# Mutations in a minibinder against 3-hydroxyacyl-ACP dehydratase

The target is 3-hydroxyacyl-ACP dehydratase from unclassified Desulfobacterales.

Target sequence: MHPLEQRIAAAMRDKPRIEPNGFVSGRFFFHKDFIGFSGHFPGYPILPACVQIASAFFLIRKTTPSGLFPTLLEKAKFILEIHPEDEVRIDCTRLPESGQEAWKAAVYSGKDLAATFHLTFQKAGGDHE

Starting binder sequence: SAREEALRAVEGLPPRKRELALRIIEKLSESPEVAMQFLGLPTETEEARERARERLKDRPDAAYEFFANFVKKFPEPPPWVFRIMLQAVESAR

Predicted starting complex, target first:
């Protein structure tokens, strides 16, 4: 587990909720000292897009065999800023598509939708690592 | 400049990561909206874009600064982390 993944896992509040129908949900609390806020912005920290996407990926990995790697991000929309102390929930739903592992992620700050995006995965053995 | 600092920060990365990182830096030069999305600033409405511009008015190089700092603090992430960052900036349209 690389250092960024360790920091995201440390921000997870509870064990993720996994449903057999291709759903996983996790809750996160990013403390103000979380490294992902560094320099971004002094006095007004905002959670970077890459951390939101990586957090969704780490949740999805808990439902799938090891060896899946993200190959495509699409339809990304960033709707609200996410700050320290926000209660973040990320809901990931598997899309019923041909031949590829595709998921939709929805990121909530409290009750408000803050971001959505789609992730597609490929099995290990390529140069995507 | 902050762009030059980012270029220097990525010089030490392994070839695959360095290639992706250079493409990210190039993409960040294309428009303010690309930079906004990279930083996780909302861009879906004109009101959101105006707030993002206000956040950045005294920080025109913020995206380069963040990326340089990320590379320096997280040299170990696998190439897919950089690919996801590149795709995030490529989707800023």
């Amino acid at each position: 587990m690389h250092p960024l993944e360790q920091r995201i896992a440390a921000a997870m509040r509870d064990k993720p909720r996994i449903e057999p129908n291709g759903f996983v949900s996790g809750r996160f609390f990013f403390h103000k000292d979380f490294i992902g806020f560094s320099g971004h912005f002094p006095g007004y920290p905002i959670l970077p897009a890459c951390v939101q996407i990586a957090s969704a990926f780490f949740l999805i990995r808990k439902t799938t065999p090891s060896g899946l790697f993200p190959t495509l991000l699409e339809k990304a929309k960033f709707i609200l800023e996410i700050h320290p102390e926000d209660e973040v929930r990320i809901d990931c739903t598997r899309l019923p598509e041909s031949g590829q592992e595709a998921w939709k992620a929805a990121v909530y700050s409290g009750k408000d939708l803050a971001a959505t995006f789609h992730l597609t995965f490929q099995k290990a053995g390529g140069d995507h690592e | 400049s902050a762009r030059e600092e980012a270029l220097r920060a990525v010089e030490g990365l392994p070839p695959r990561k360095r290639e992706l990182a250079l493409r990210i830096i190039e993409k960040l030069s294309e428009s303010p909206e690309v930079a906004m999305q990279f930083l996780g600033l909302p861009t879906e409405t004109e009101e959101a874009r105006e707030r993002a511009r206000e956040r950045l008015k005294d920080r025109p190089d913020a995206a380069y600064e963040f990326f340089a700092n990320f590379v320096k603090k997280f040299p170990e992430p696998p190439p897919w982390v950089f690919r996801i960052m590149l795709q995030a900036v490529e989707s800023a349209r």

All structures and binding effects described here come from computation, not measurement.

## W80H

Each variant is compared with the reference, the best design so far, initially the starting binder. In the binder's last helix, Trp80 rests against target Phe57, Phe58 and Pro70. With histidine there, predicted affinity is about the same. The smaller ring keeps Phe57 and Pro70, apparently enough of this nonpolar patch. The mutation is not kept.

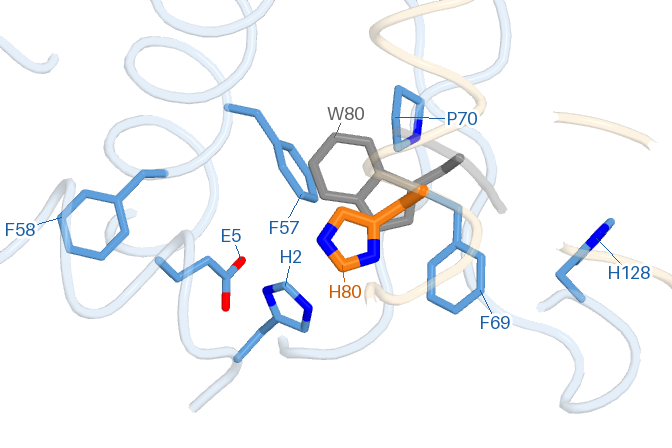
W80H near target Phe57, Phe58 and Pro70, with the old side chain gray, the new one orange and target residues blue. Dashes in these pictures mark polar contacts in a single prediction; the text goes by what most predictions agree on, which may be fewer bonds.

## Q37K

Gln37, in the binder's third helix, lies against target Phe78. The calculation has no clear preference for lysine, and glutamine stays. Lys37 trades that contact for a hydrogen bond to the backbone of target Ala76, perhaps an even exchange.

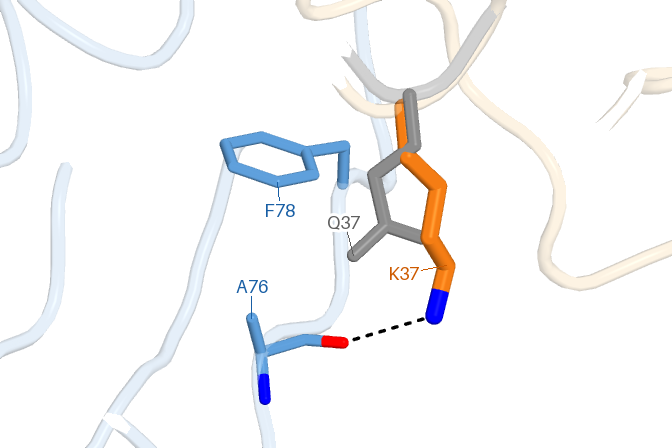
Q37K with target Ala76 and Phe78.

## R16G

Arg16, in the binder's second helix, only grazes target Asp127. Replacing it with glycine leaves predicted binding essentially unchanged. Gly16 makes no lasting target contact, suggesting that the arginine contributes little at this stage. The reference stands.

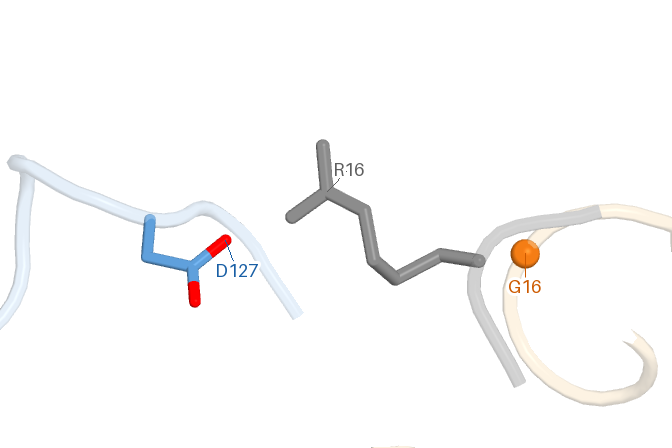
R16G with target Asp127.

## L39R

Leu39, in the binder's third helix, contacts target His40 and Phe41 and hydrogen-bonds to His40 through its backbone. The arginine variant is a poorer predicted binder and is dropped. Arg39 keeps these contacts and adds hydrogen bonds to target His40 and the Gly39 backbone. These may not repay the cost of partly shielding a charge from water.

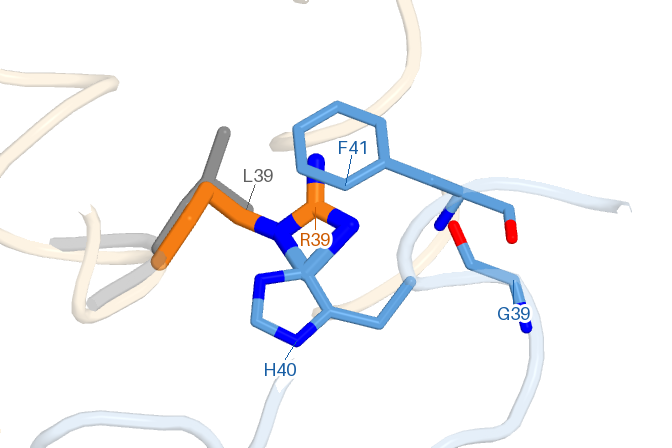
L39R with target Gly39, His40 and Phe41.

## L56Q

From the binder's fourth helix, Leu56 leans on target Phe41. Glutamine makes little difference to predicted affinity and is not adopted. Gln56 leaves the target, and binder Leu39 and Ala62 also lose Phe41. A new backbone hydrogen bond between binder Phe38 and target Ala49 may compensate.

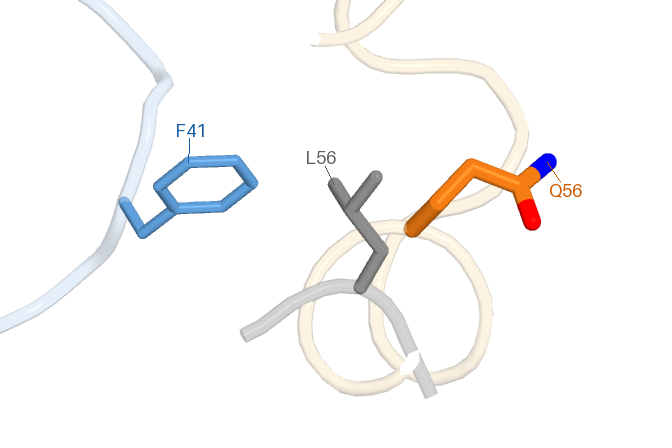
L56Q with target Phe41.

## R16I and L39R

This variant replaces both binder Arg16, at the fringe near target Asp127, and Leu39, against target His40 and Phe41. Predicted affinity decreases, so neither mutation is retained. Ile16 merely brushes target Glu129, while Arg39 hydrogen-bonds to His40 but loses the backbone bond. Since L39R is disfavored alone, it is the likelier cause.

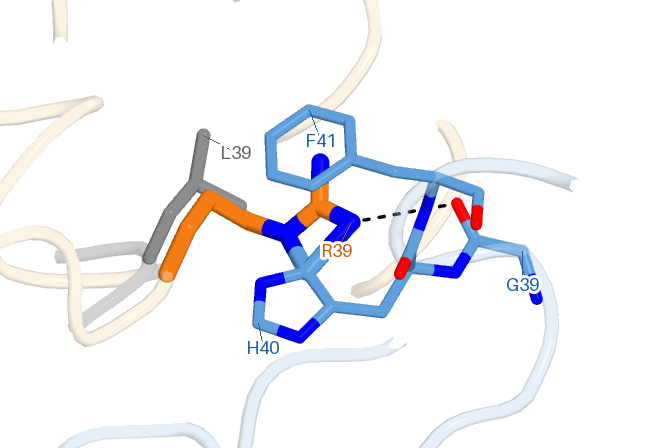
L39R, from the double mutant, with target Gly39, His40 and Phe41.

## W80F

Binder Trp80, on target Phe57, Phe58 and Pro70, now becomes phenylalanine. The calculation rates the two designs about equally, and tryptophan remains. Phe80 holds both target phenylalanines but releases Pro70. Together with W80H, this suggests that partial coverage by a smaller aromatic ring suffices.

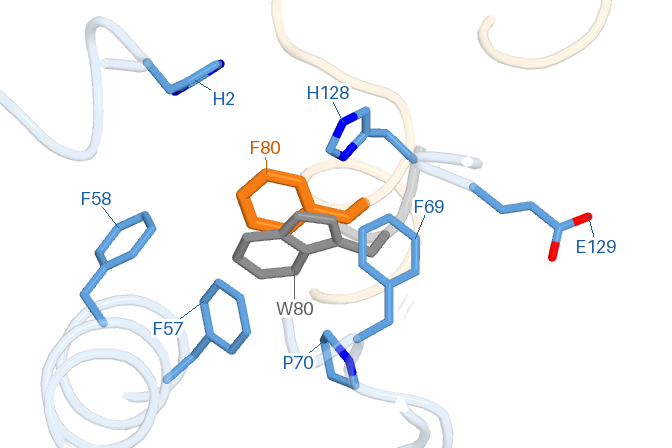
W80F with target residues including Phe57, Phe58 and Pro70.

## A62I and R83K

Ala62, in the binder's fifth helix, touches target Phe41, and Arg83, in the last helix, hydrogen-bonds to the backbone of target Pro70. Mutating both has no clear effect on predicted binding. Ile62 additionally reaches target His40, while Lys83 gives up the hydrogen bond and lies against target Thr71. The effects may be small or may cancel, and neither mutation is kept.

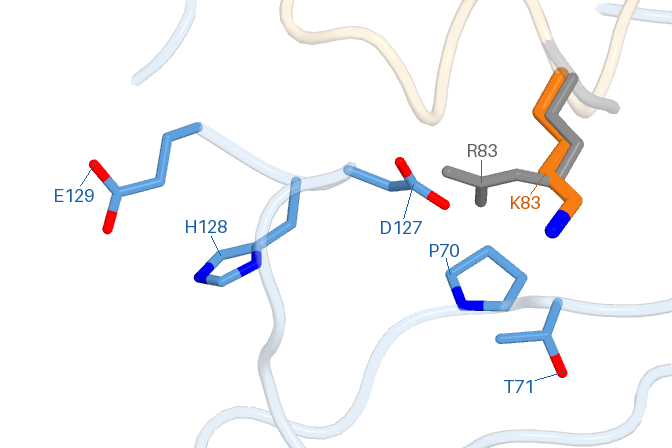
R83K with target Pro70, Thr71, Asp127, His128 and Glu129.

## F38L

Phe38, in the binder's third helix, makes only glancing contact with target Ala49. Leucine is predicted to boost binding, and this variant becomes the reference. Leu38 itself just skims target Pro48 and Ala49. Elsewhere, binder Phe70 shifts from target Leu4 to Cys50, and Trp80 gains target Ala54. The benefit may be indirect, with a smaller side chain letting neighboring helices settle differently.

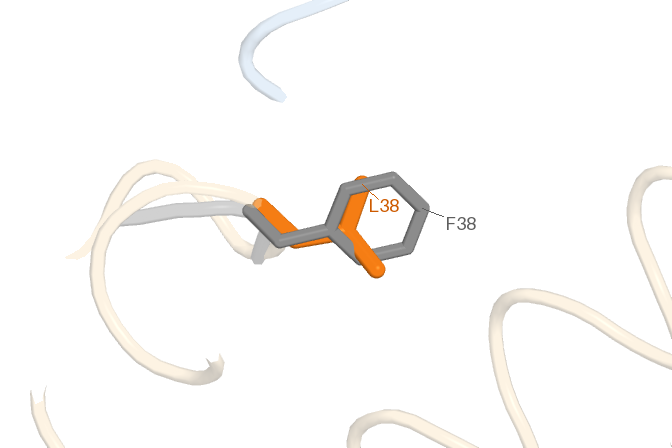
F38L, with no target residue near enough to be drawn.

## L38F and I84E

Binder Leu38, at the edge of target Pro48 and Ala49, reverts to phenylalanine. Meanwhile Ile84, which meets target Ile53, Pro70 and Leu73 from the last helix, becomes glutamate. Predicted affinity is far lower, and both mutations are discarded.

Phe38 remains marginal, and Glu84 keeps Ile53 and Pro70 but loses Leu73. A carboxylate is costly to bury among nonpolar groups, which probably adds to the loss from undoing F38L, though I84E is not tested alone.

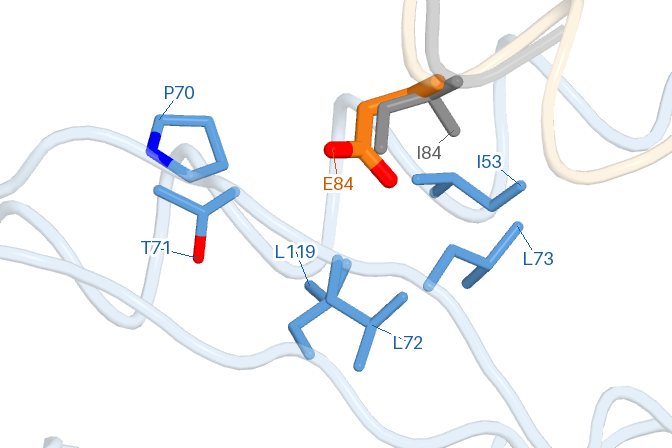
I84E with target Ile53, Pro70, Thr71, Leu72, Leu73 and Leu119.

## R83Y

Binder Arg83 donates a hydrogen bond to the backbone of target Pro70. Tyrosine is disfavored by the calculation, so arginine stays. Tyr83 scarcely reaches Pro70, binder Ile84 loses target Leu73, and binder Gln87 loses its bond to the target Thr71 backbone. Other variants lose the Pro70 bond without penalty, so the stiff ring more likely unsettles its helix's fit.

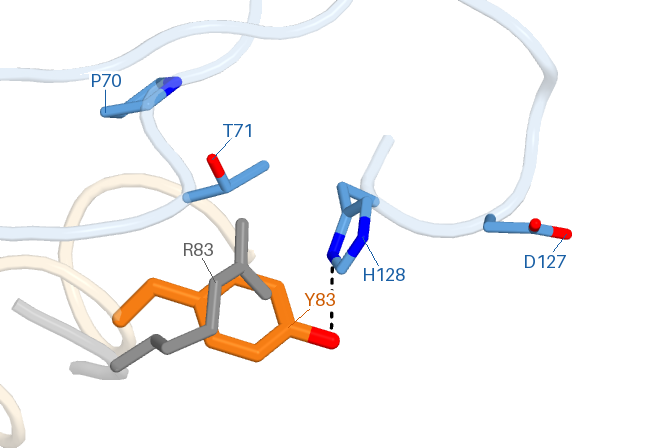
R83Y with target Pro70, Thr71, Asp127 and His128.

## Q37R

Binder Gln37, beside target Phe78, becomes arginine. Predicted affinity holds roughly level, and the reference is unchanged. Arg37 keeps Phe78 and, like lysine, hydrogen-bonds to the target Ala76 backbone. This site seems to accept long polar side chains without rewarding the added bond.

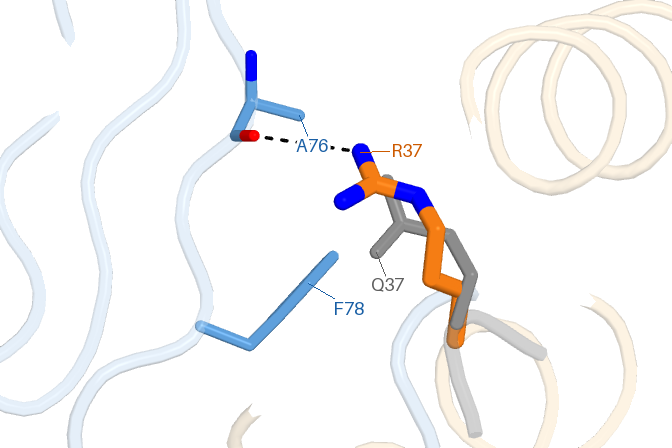
Q37R with target Ala76 and Phe78.

## E76N

Glu76, in the loop before the binder's last helix, has only faint contact with target His2. The asparagine variant is a better predicted binder and takes over as the reference. Asn76 is just as peripheral, so its own contacts do not explain the gain. Binder Arg16, Arg55 and Phe74 newly touch target Asp127, Phe41 and His2, respectively. Removing a negative charge or altering the loop's shape may help.

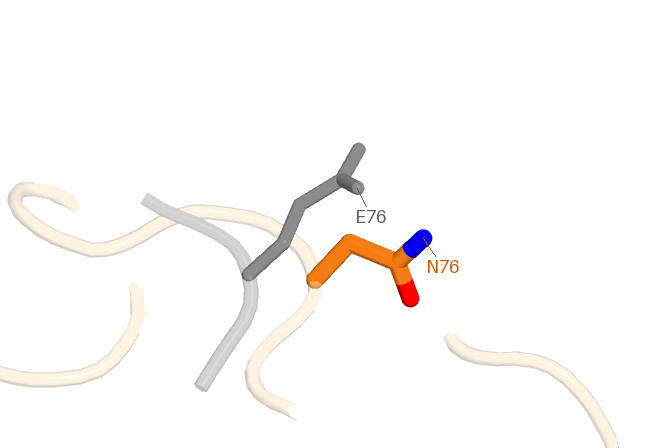
E76N, with no target residue in drawing range.

## R16Y and R83K

In the current reference, binder Arg16 forms a salt bridge with target Asp127, and Arg83 lies against target His128 and hydrogen-bonds to it. Replacing both is predicted to diminish binding, and the pair is rejected. Tyr16 still touches Asp127, and Lys83 retains the hydrogen bond. The lost salt bridge is a plausible cause, since it was absent when R16G proved neutral, but neither mutation is isolated.

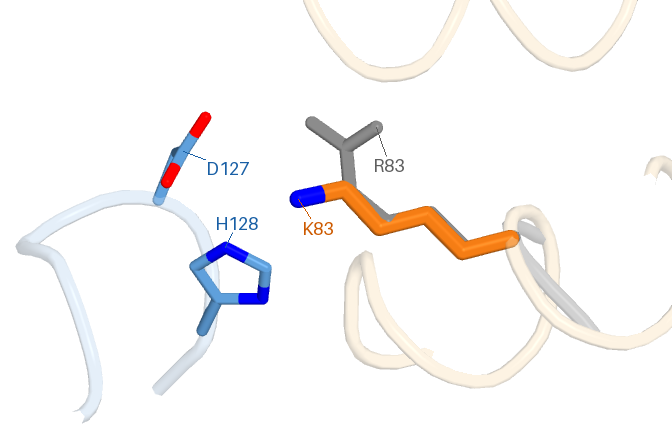
R83K, from the variant with R16Y, beside target Asp127 and His128.

## K73N and A88V

Lys73, in the binder's fifth helix, contacts target Ile35 and hydrogen-bonds to Ser38. Ala88, in the last helix, hardly reaches target Ile53 and Leu73. With both mutated, predicted affinity increases, and the pair enters the reference.

Asn73 stays against Ile35 and hydrogen-bonds to its backbone, while Val88 fits against target Ala49 and Leu73. A short amide suits an exposed backbone, and valine can fill nonpolar space that alanine leaves open. Either or both may account for the gain.

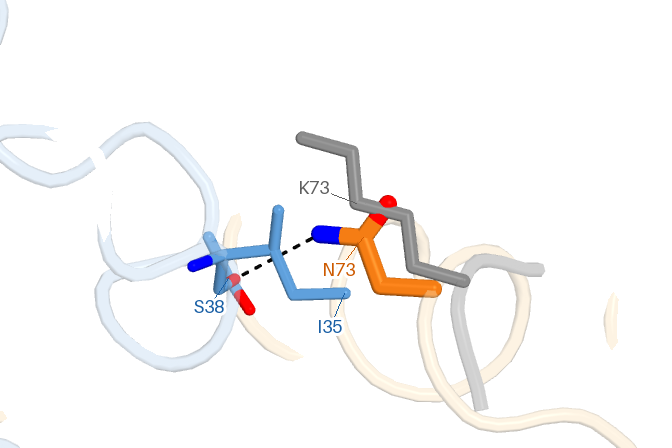
K73N with target Ile35 and Ser38.

## F66Y

Phe66, in the binder's fifth helix, nestles against target Ser38, His40 and Pro48. Tyrosine is neither favored nor disfavored by the calculation and is not carried forward. Tyr66 keeps the same partners, although binder Asn73 loses its backbone bond to target Ile35. The hydroxyl appears tolerated but finds no hydrogen bond on the target.

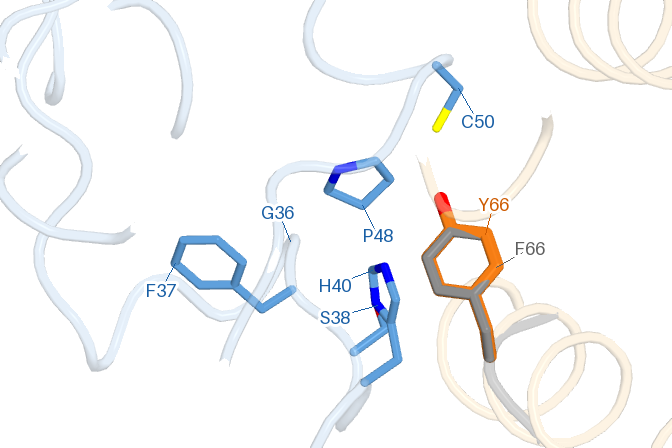
F66Y with target residues including Ser38, His40 and Pro48.

## F70L

One helical turn along, binder Phe70 spans target Leu4 and Cys50. Leucine gives a much poorer predicted binder, so phenylalanine stays. Leu70 loses Leu4 and only grazes Cys50, while binder Phe66 and Asn69 both lose target Ser38. Leucine is probably too small to fill the space and support the neighboring contacts.

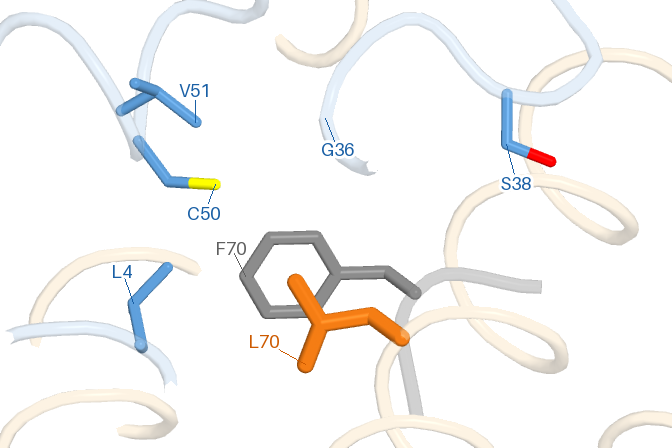
F70L with target Leu4, Gly36, Ser38, Cys50 and Val51.

## R55A and R83K

Arg55, in the binder's fourth helix, contacts target Phe41 and Tyr44 and forms a salt bridge with Glu81. Binder Arg83 hydrogen-bonds to target His128. Predicted affinity is about the same with both replaced, and the reference stands. Ala55 leaves the target, Lys83 keeps the His128 bond, and binder Glu44 gains a backbone hydrogen bond with target Phe78. Arg55's contacts may be dispensable or may be offset by this bond.

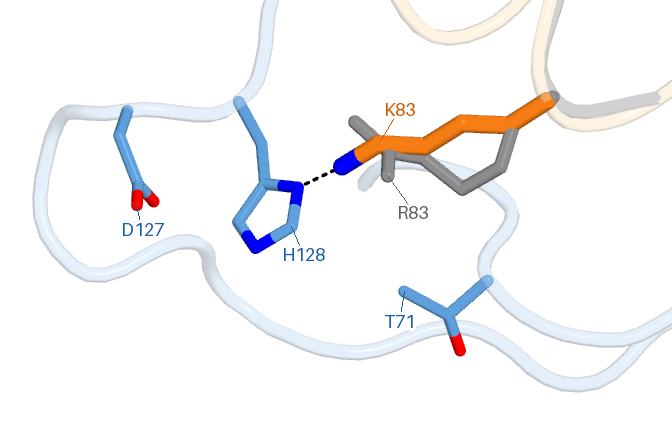
R83K, from the variant with R55A, beside target Thr71, Asp127 and His128.

## The final design

The best design carries F38L, K73N, E76N and A88V. It is a far better predicted binder than the start, and its interface is modelled with confidence.

Final binder sequence: SAREEALRAVEGLPPRKRELALRIIEKLSESPEVAMQLLGLPTETEEARERARERLKDRPDAAYEFFANFVKNFPNPPPWVFRIMLQVVESAR

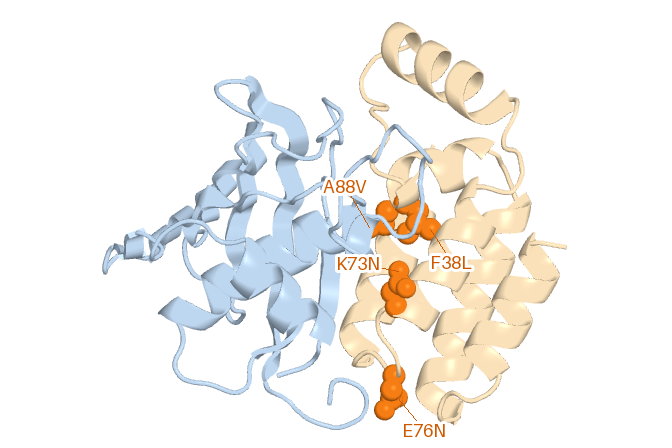
The final complex, with the target pale blue, the binder pale orange and side chains that differ from the start as orange spheres.

## What the target wants from a binder

The predictions favor a nonpolar center on the binder's last two helices. Position 70 needs a large ring such as phenylalanine against target Leu4 and Cys50, and position 84 probably needs a hydrophobic side chain against target Ile53 and Pro70. Binder positions 66 and 80 accept each aromatic residue tried.

Around this center, the calculation prefers binder Leu38 and Asn76, which probably act indirectly, and Asn73 paired with Val88. Binder positions 38, 39 and 43 make backbone hydrogen bonds to target Ala49, His40 and Phe78, and Gln87 bonds to the target backbone at Thr71 and Leu73, though the value of these bonds is not isolated. Arginine seems worth keeping at binder position 16, opposite target Asp127, while position 83 appears to take arginine or lysine. Binder positions 37, 55, 56 and 62 look permissive.

The predictions argue against leucine at binder position 70, arginine at 39, tyrosine at 83 and probably an acid at 84. At this interface they favor well-fitted side chains, and an extra hydrogen bond alone is no assurance of higher predicted affinity.